# Mutations in an antibody Fv against a bacterial 4Fe-4S ferredoxin-type domain-containing protein

Target (residues unprefixed): MNSPADKVTIEKKRCKGCELCVIFCPRKRISMSAGLNAYGVRYAVFTDETGEAACNSCGFCYLVCPEVAIEIRK

Starting Fv (heavy chain H:, light chain L:, each numbered sequentially): VH: EVQLQQSGAELVKPGSSVKISCKTSGDLFSYFSTNWVKQSHGKSLEWIGNIAGGDGTTRYNQKFKGKATLTVDKSSSTAYIQLNSLTSEDSAVYYCARSLSKARRGLLFMFFYWGQGTTLTVSS VL: DIVMTQSPASLSASVGDTVTITCRASEFIGNELTWYQQKQGGSPQLLVYADFPWDDAVPSRFSGSGSGTQFSLKINRLQPEDFGTYYCQHGYRGTAAFGGGTKLEIK

Co-folded model of the target and the binder:
């Protein structure tokens, strides 16, 4: 298994803060940052876990992002 | 459950029109589309079409072109279906269901929230 | 038009059983298939998109599989709340259509 940081990559500079990827992550592995990006919005952040809470690689976050800011490895 | 609230049951005469509403709590309305689904006696589900909450872009199942007209009112976060020239074959339960307006292809037709349904009875 | 054929039309099973419901598309739809559950008196509810539960409220005993034209929903260790009607649905190429449904009844 790749490291948690490698499963989902979010390009913070493309994120406009809509939170759809947070809503549609079934394992709740995506949250909004404390800080702001260059657009002045909180951006999405991926944090993985182990076990039953781990990202299941469903790709929903990639599929929902209107800014095409998210990539899924493998 | 998230509330997609539909207008109440309708009893109407053949040849008339009816308008069914689907109201949501409003948050993120412009990111979602409202889909309409007919459920006939005997359990069949048929997709009628959808309308994007943001820009009002519509898609229709070819079978329902001319029968159904979809509209939205963004200020009230409400979607509508108007059914015209009603016959007894239009008697059914009609559901609204929420999907994403913009997504990569696979998710545009994932209906993740549904209204409670509106029963339409067309009777002479 | 893509026709979705579900089988079986009805199925009797006991609590604790494992059941499989199948859905066949008349044309290739990739993995763009969704499963819904409708309990008596209620609206359809989303369970699974492609092979994955859509939300953490969907029990892990539900799983989807398949691609192309052949798809299955598997329900392990049936619970009393799982009885109802299940529908598959494609969303391929800007349209949607549902299978005819599978009624899952307690034996």
């Amino acid at each position: 298994m790749n490291s948690p940081a490698d499963k989902v990559t979010i390009e913070k500079k493309r994120c406009k803060g809509c939170e759809l990827c947070v809503i549609f992550c079934p394992r709740k592995r995506i949250s909004m940052s404390a800080g702001l990006n260059a657009y002045g919005v909180r951006y999405a952040v991926f944090t993985d876990e182990t076990g039953e809470a781990a990202c299941n690689s469903c790709g929903f976050c990639y599929l929902v992002c209107p800014e095409v800011a998210i990539e899924i490895r493998k | 459950e998230v509330q997609l609230q539909q207008s109440g049951a309708e009893l109407v005469k053949p040849g008339s029109s009816v308008k069914i509403s689907c109201k949501t709590s409003g948050d993120l309305f412009s990111y979602f589309s409202t889909n309409w689904v007919k459920q006939s006696h005997g359990k069949s589900l048929e997709w009628i079409g959808n309308i994007a909450g943001g820009d009002g872009t519509t898609r229709y199942n070819q079978k329902f072109k001319g029968k159904a007209t979809l509209t939205v009112d963004k200020s009230s976060s409400t979607a509508y279906i108007q059914l015209n020239s009603l016959t007894s074959e239009d008697s059914a339960v009609y559901y609204c269901a929420r999907s994403l307006s913009k997504a990569r292809r696979g998710l545009l037709f994932m209906f993740f929230y549904w209204g409670q349904g509106t029963t339409l009875t067309v009777s002479s | 038009d893509i026709v979705m054929t579900q089988s079986p039309a009805s199925l009797s099973a006991s609590v604790g059983d494992t059941v499989t419901i199948t859905c066949r598309a008349s044309e290739f739809i990739g993995n763009e298939l969704t499963w819904y559950q409708q309990k008596q008196g209620g609206s359809p509810q989303l369970l699974v998109y492609a092979d994955f539960p859509w939300d953490d409220a969907v029990p892990s005993r539900f799983s989807g599989s398949g691609s192309g034209t052949q798809f299955s929903l598997k329900i392990n260790r049936l619970q009393p709340e799982d009885f109802g009607t299940y529908y598959c649905q494609h969303g391929y190429r800007g349209t949607a259509a549902f299978g005819g449904g599978t009624k899952l009844e307690i034996k």

The structures and binding effects described here, however plausible, are computed rather than measured.

## L:G30→S and L:F52→E

The pair L:G30→S and L:F52→E is predicted to underperform the reference, initially the starting Fv. L:G30 in CDR-L1 makes no stable contact, whereas L:F52 in CDR-L2 lies against N56, C58 and F60. Burying a charge there may be costly, but the variant cannot be placed reliably on the target.

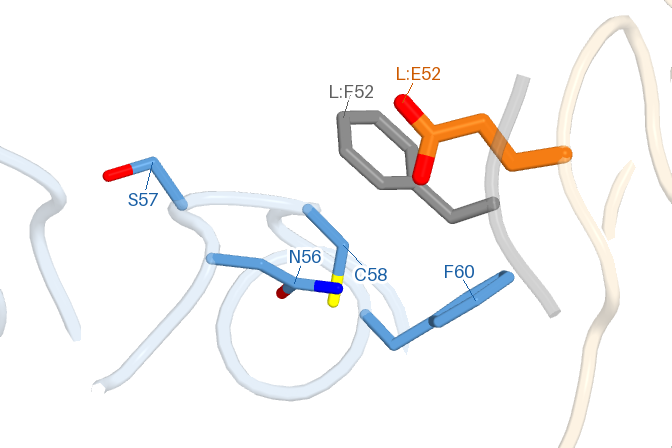
L:F52→E beside N56, S57, C58 and F60, with the old side chain gray, the new one orange and target residues blue. Throughout, dashed lines are the polar contacts of just the one model drawn; the description keeps to bonds found in a majority of the models.

## H:R104→L and H:F112→V

Carrying H:R104→L and H:F112→V, both in CDR-H3, the Fv outperforms the reference in modelled binding and replaces it. Leucine gives up arginine's hydrogen bonds to Y62 and its contact with V68, but keeps the packing on Y62 and L63 and the backbone hydrogen bond to L63. Valine, like phenylalanine, rests on F24. Elsewhere, L:D56 gains a backbone hydrogen bond with P26, and L:W54 leaves F24. Leucine plausibly suits this nonpolar helical surface, though neither mutation can be credited alone.

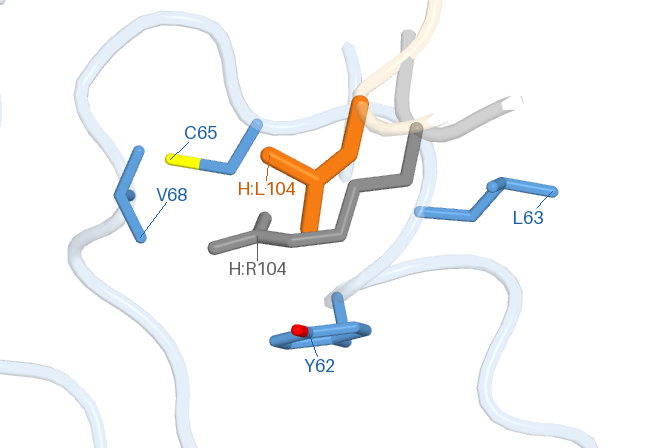
H:R104→L near Y62, L63, C65 and V68.

## H:L100→Q

Relative to the reference, H:L100→Q makes the predicted interaction much weaker. This CDR-H3 leucine sits against L20, F24 and V64, and the variant finds no dependable binding geometry. These hydrophobic side chains probably offer glutamine's amide nothing to repay the water it sheds.

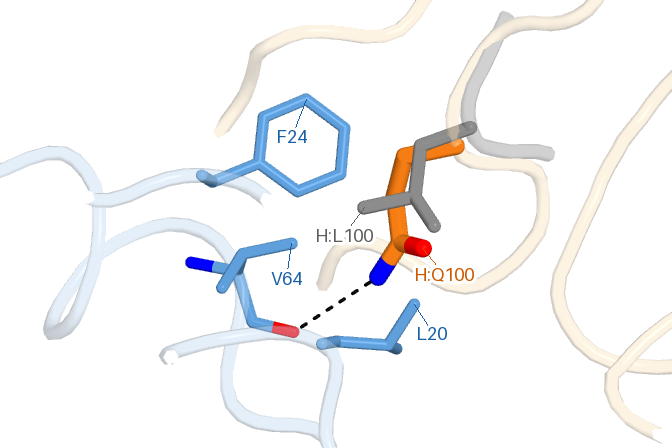
H:L100→Q among L20, F24 and V64.

## H:L104→R and L:F52→R

Together, H:L104→R and L:F52→R are predicted to reduce affinity. Charges replace the leucine on Y62 and L63 and the ring on N56, C58 and F60. The resulting complex is too uncertain to apportion the loss.

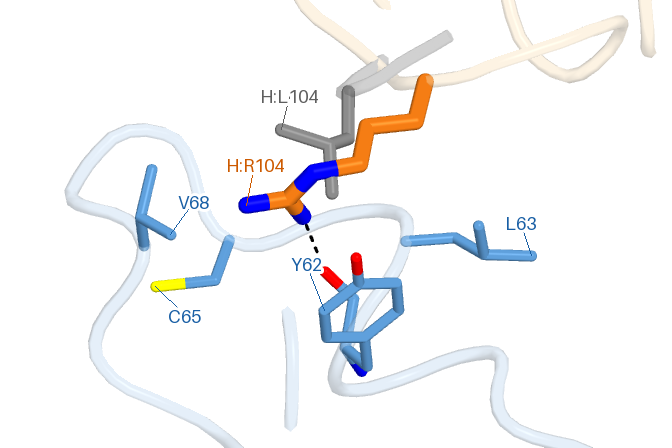
H:L104→R near Y62, L63, C65 and V68.

## H:L28→A

The mutation H:L28→A ranks below the reference in predicted binding. This CDR-H1 leucine only grazes C18, L20 and I23, and alanine makes no lasting contact, although L:W54 returns to F24. The leucine may cover the edge of this hydrophobic patch or support its own loop.

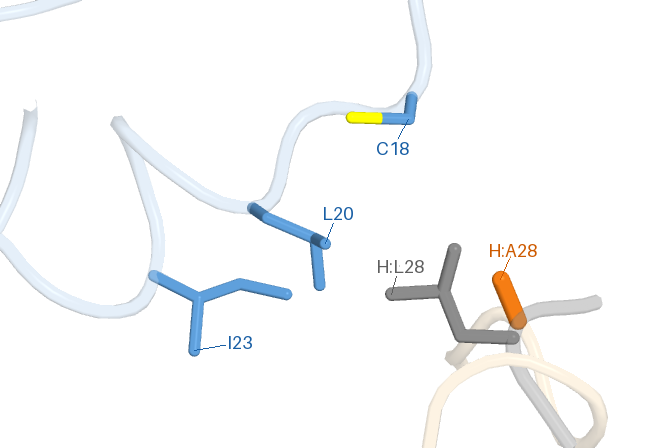
H:L28→A near C18, L20 and I23.

## L:F52→E and L:W54→F

With L:F52→E and L:W54→F, the Fv is expected to bind less well than the reference. The first removes the ring lying on N56, C58 and F60; the second shrinks a ring that brushes I23, P26 and F60. No reliable placement emerges to show what either new side chain does.

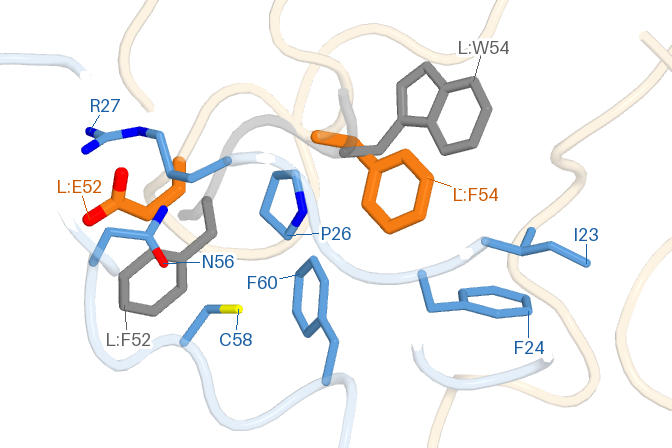
L:F52→E and L:W54→F laid onto the earlier design's pose, near F24, P26, N56, C58 and F60.

## H:L104→S

Against the reference, H:L104→S weakens the modelled interaction. Serine retains both the backbone hydrogen bond and the packing with L63, but loses Y62. The position appears to need a side chain long enough to reach that ring.

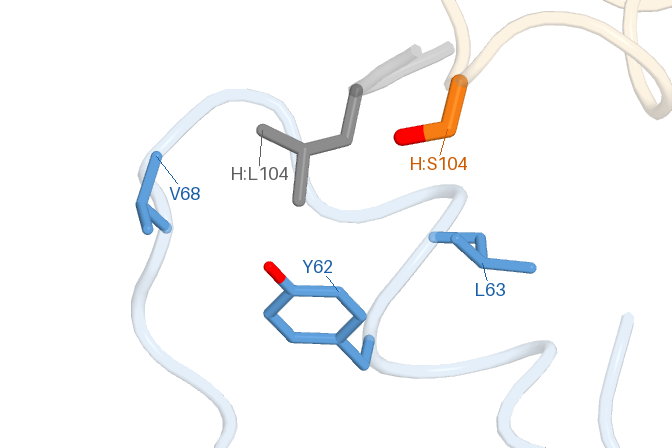
H:L104→S beside Y62, L63 and V68.

## L:F52→M and L:D56→E

Combining L:F52→M and L:D56→E is predicted to lower affinity. Glutamate reproduces aspartate's backbone hydrogen bond with P26 and its packing on K28, while methionine holds C58 but releases N56 and F60. The contacts suggest that a flexible chain substitutes poorly for the flat ring, although this pairing cannot establish it.

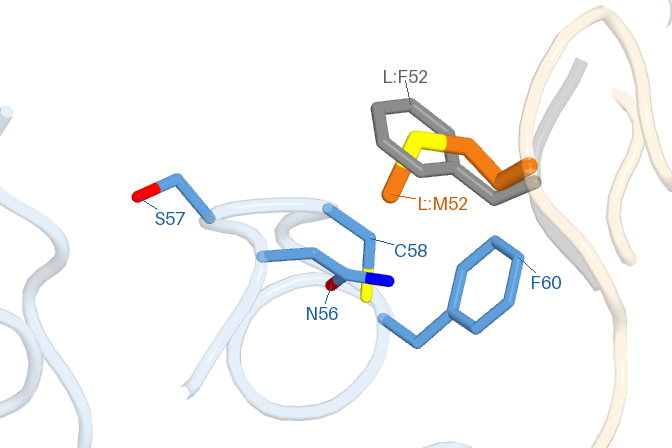
L:F52→M beside N56, S57, C58 and F60.

## L:F52→E

On its own, L:F52→E falls short of the reference in computed binding. Glutamate forms a salt bridge with R27 and a hydrogen bond to N56, but abandons the packing on N56, C58 and F60. The polar gains apparently do not repay that loss, which may also explain the earlier variants carrying this mutation.

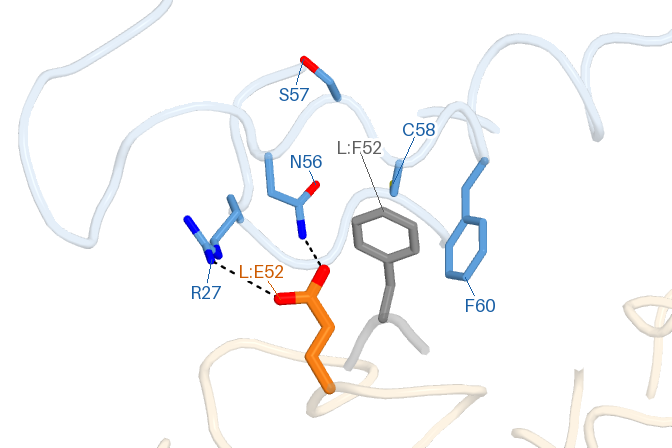
L:F52→E near R27, N56, C58 and F60.

## H:A103→T

The Fv bearing H:A103→T surpasses the reference in predicted binding and takes its place. Alanine and threonine alike only skim L63, so the contacts do not explain the gain. The branched side chain might steady CDR-H3.

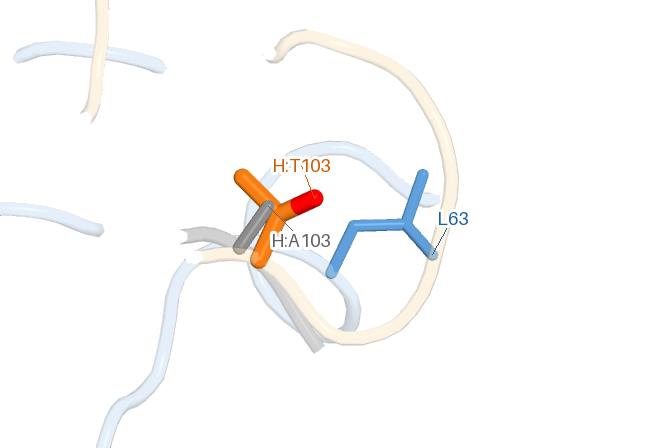
H:A103→T beside L63.

## H:Y113→R and L:F52→R

Relative to the new reference, H:Y113→R with L:F52→R makes the computed interaction far weaker. H:Y113 in CDR-H3 lightly touches I23, while L:F52 now covers S57 as well as N56, C58 and F60. Both rings give way to charges, and without a trustworthy complex their effects cannot be separated.

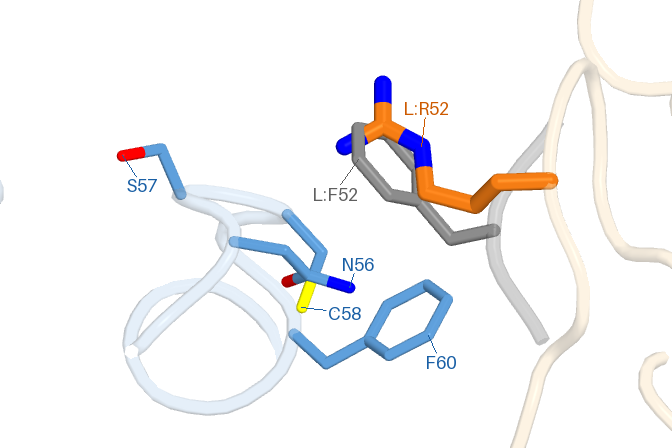
L:F52→R beside N56, S57, C58 and F60.

## L:P53→Y

The mutation L:P53→Y is predicted to reduce affinity. Proline makes glancing contact with P26, N56 and F60, and tyrosine with P26 alone. L:W54 regains F24, but L:F52 loses N56 and S57, and the salt bridge between L:D55 and K28 breaks. Proline's rigid backbone probably holds its CDR-L2 neighbours in position.

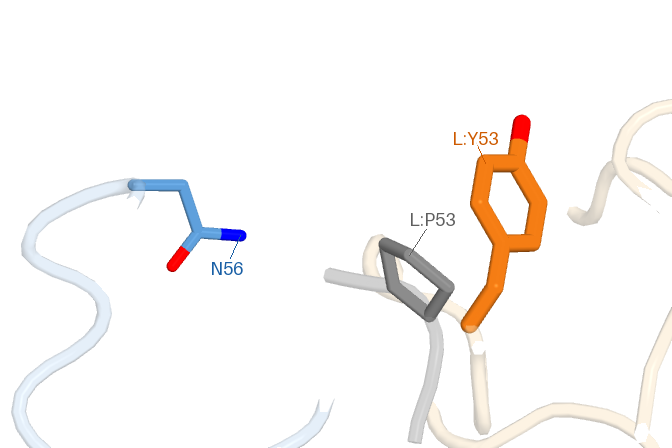
L:P53→Y near N56.

## L:F52→E and L:D55→S

The pair L:F52→E and L:D55→S ranks far below the reference in modelled binding. Glutamate trades the ring's packing for a hydrogen bond to N56, and serine, merely brushing P26, forfeits the salt bridge with K28. The drop exceeds that for L:F52→E alone, suggesting that the bridge matters, although the references differ.

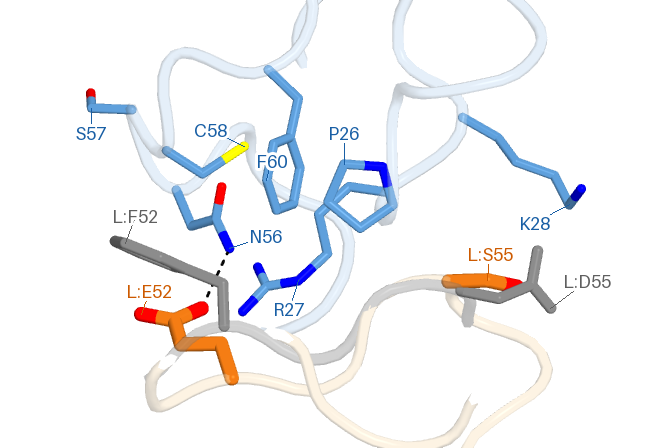
L:F52→E and L:D55→S near P26, R27, K28, N56, C58 and F60.

## H:Y31→I and L:F52→K

Carrying H:Y31→I and L:F52→K, the Fv is expected to bind far less well than the reference. H:Y31 in CDR-H1 lies on C18 and L20, so both mutations remove an aromatic ring from the interface. The variant's placement is uncertain, leaving their separate costs unknown.

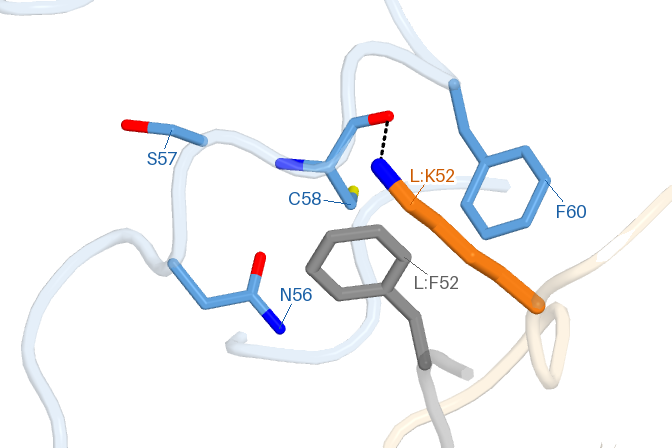
L:F52→K beside N56, S57, C58 and F60.

## H:Y31→I and L:D55→Q

Against the reference, H:Y31→I with L:D55→Q greatly weakens the predicted interaction. Isoleucine keeps L20 but loses C18, and neutral glutamine, just grazing P26, cannot form the K28 salt bridge. H:F32 also leaves L20 and L:F52 leaves F60, while L:W54 gains F24. Either mutation could drive this wider loosening.

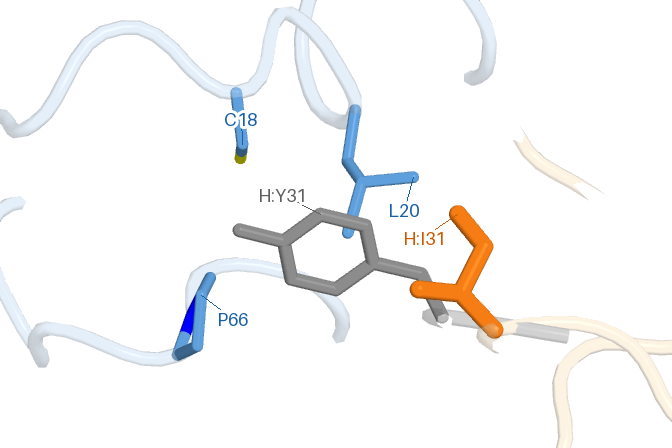
H:Y31→I near C18, L20 and P66.

## H:L107→G and H:V112→D

Together, H:L107→G and H:V112→D are predicted to enhance affinity greatly, and this variant becomes the reference. Glycine relinquishes leucine's packing on F60 and L63, and aspartate scarcely reaches F24, where valine rested. Neighbouring H:L108, however, moves onto L63. Glycine's flexibility may let CDR-H3 settle differently, with aspartate remaining largely solvated, but the contacts explain little of so large a gain and neither mutation is isolated.

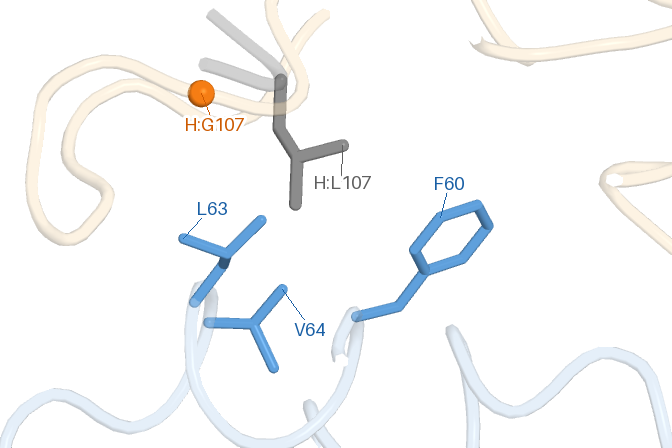
H:L107→G near F60, L63 and V64.

## H:D112→E

The mutation H:D112→E underperforms the reference in predicted binding. The longer glutamate presses on F24, and the loop's contacts shift: H:T103 packs on L63, H:R105 hydrogen-bonds to the Y62 backbone, and H:L104 moves to P66. H:L104 thereby loses Y62 and L63, including the backbone hydrogen bond, which probably outweighs the additions.

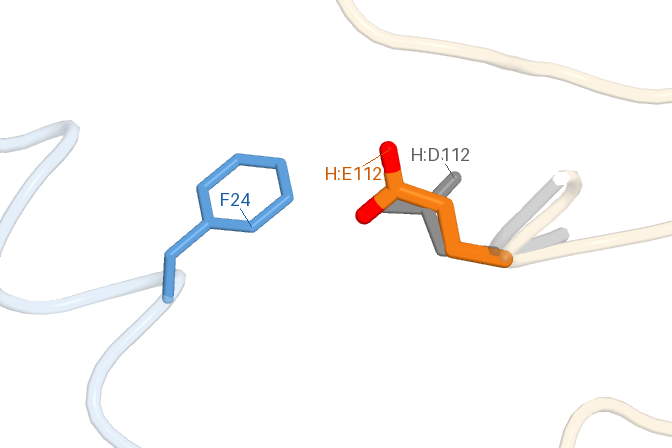
H:D112→E beside F24.

## The final design

The best design overall carries H:A103→T, H:R104→L, H:L107→G and H:F112→D, all in CDR-H3. Its interface is confidently modelled, and it is predicted to bind far better than the starting Fv.

Final Fv: VH: EVQLQQSGAELVKPGSSVKISCKTSGDLFSYFSTNWVKQSHGKSLEWIGNIAGGDGTTRYNQKFKGKATLTVDKSSSTAYIQLNSLTSEDSAVYYCARSLSKTLRGGLFMFDYWGQGTTLTVSS VL: DIVMTQSPASLSASVGDTVTITCRASEFIGNELTWYQQKQGGSPQLLVYADFPWDDAVPSRFSGSGSGTQFSLKINRLQPEDFGTYYCQHGYRGTAAFGGGTKLEIK

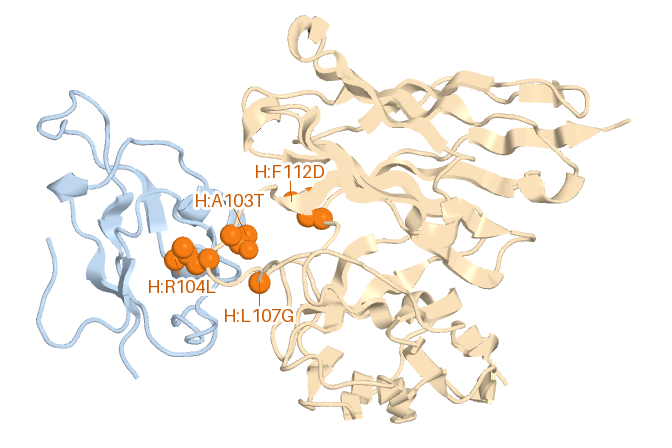
The final complex, with the target pale blue, the binder pale orange and side chains that differ from the start as orange spheres.

## What the target wants from a binder

The predictions favor nonpolar cover for the target's helices. H:L100 supplies a hydrophobic side chain to L20, F24 and V64, flanked by the rings of H:Y31 on C18 and L20 and H:F32 on L20 and F24, and by H:M110 on F24. H:L104 packs on Y62, L63 and V68 while hydrogen-bonding to the L63 backbone. Nearby, H:L108 covers F60 and L63, and H:R105 hydrogen-bonds to Y62. Threonine at H:103 is favored, as are glycine at H:107 and aspartate at H:112 in combination.

On the light chain, the predictions favor phenylalanine at L:52, against N56, C58 and F60, since every variant replacing it fares worse. Framework residue L:Y49 also covers F60. The acidic L:D55 and L:D56 form salt bridges with K28, and L:D56 hydrogen-bonds to the P26 backbone.

They disfavor a polar residue at H:100, a charge at L:52, small side chains at H:28 or H:104, glutamate at H:112, and probably neutralizing L:D55. Even residues that hardly touch the target, such as L:P53, are best preserved where they appear to position the side chains that do.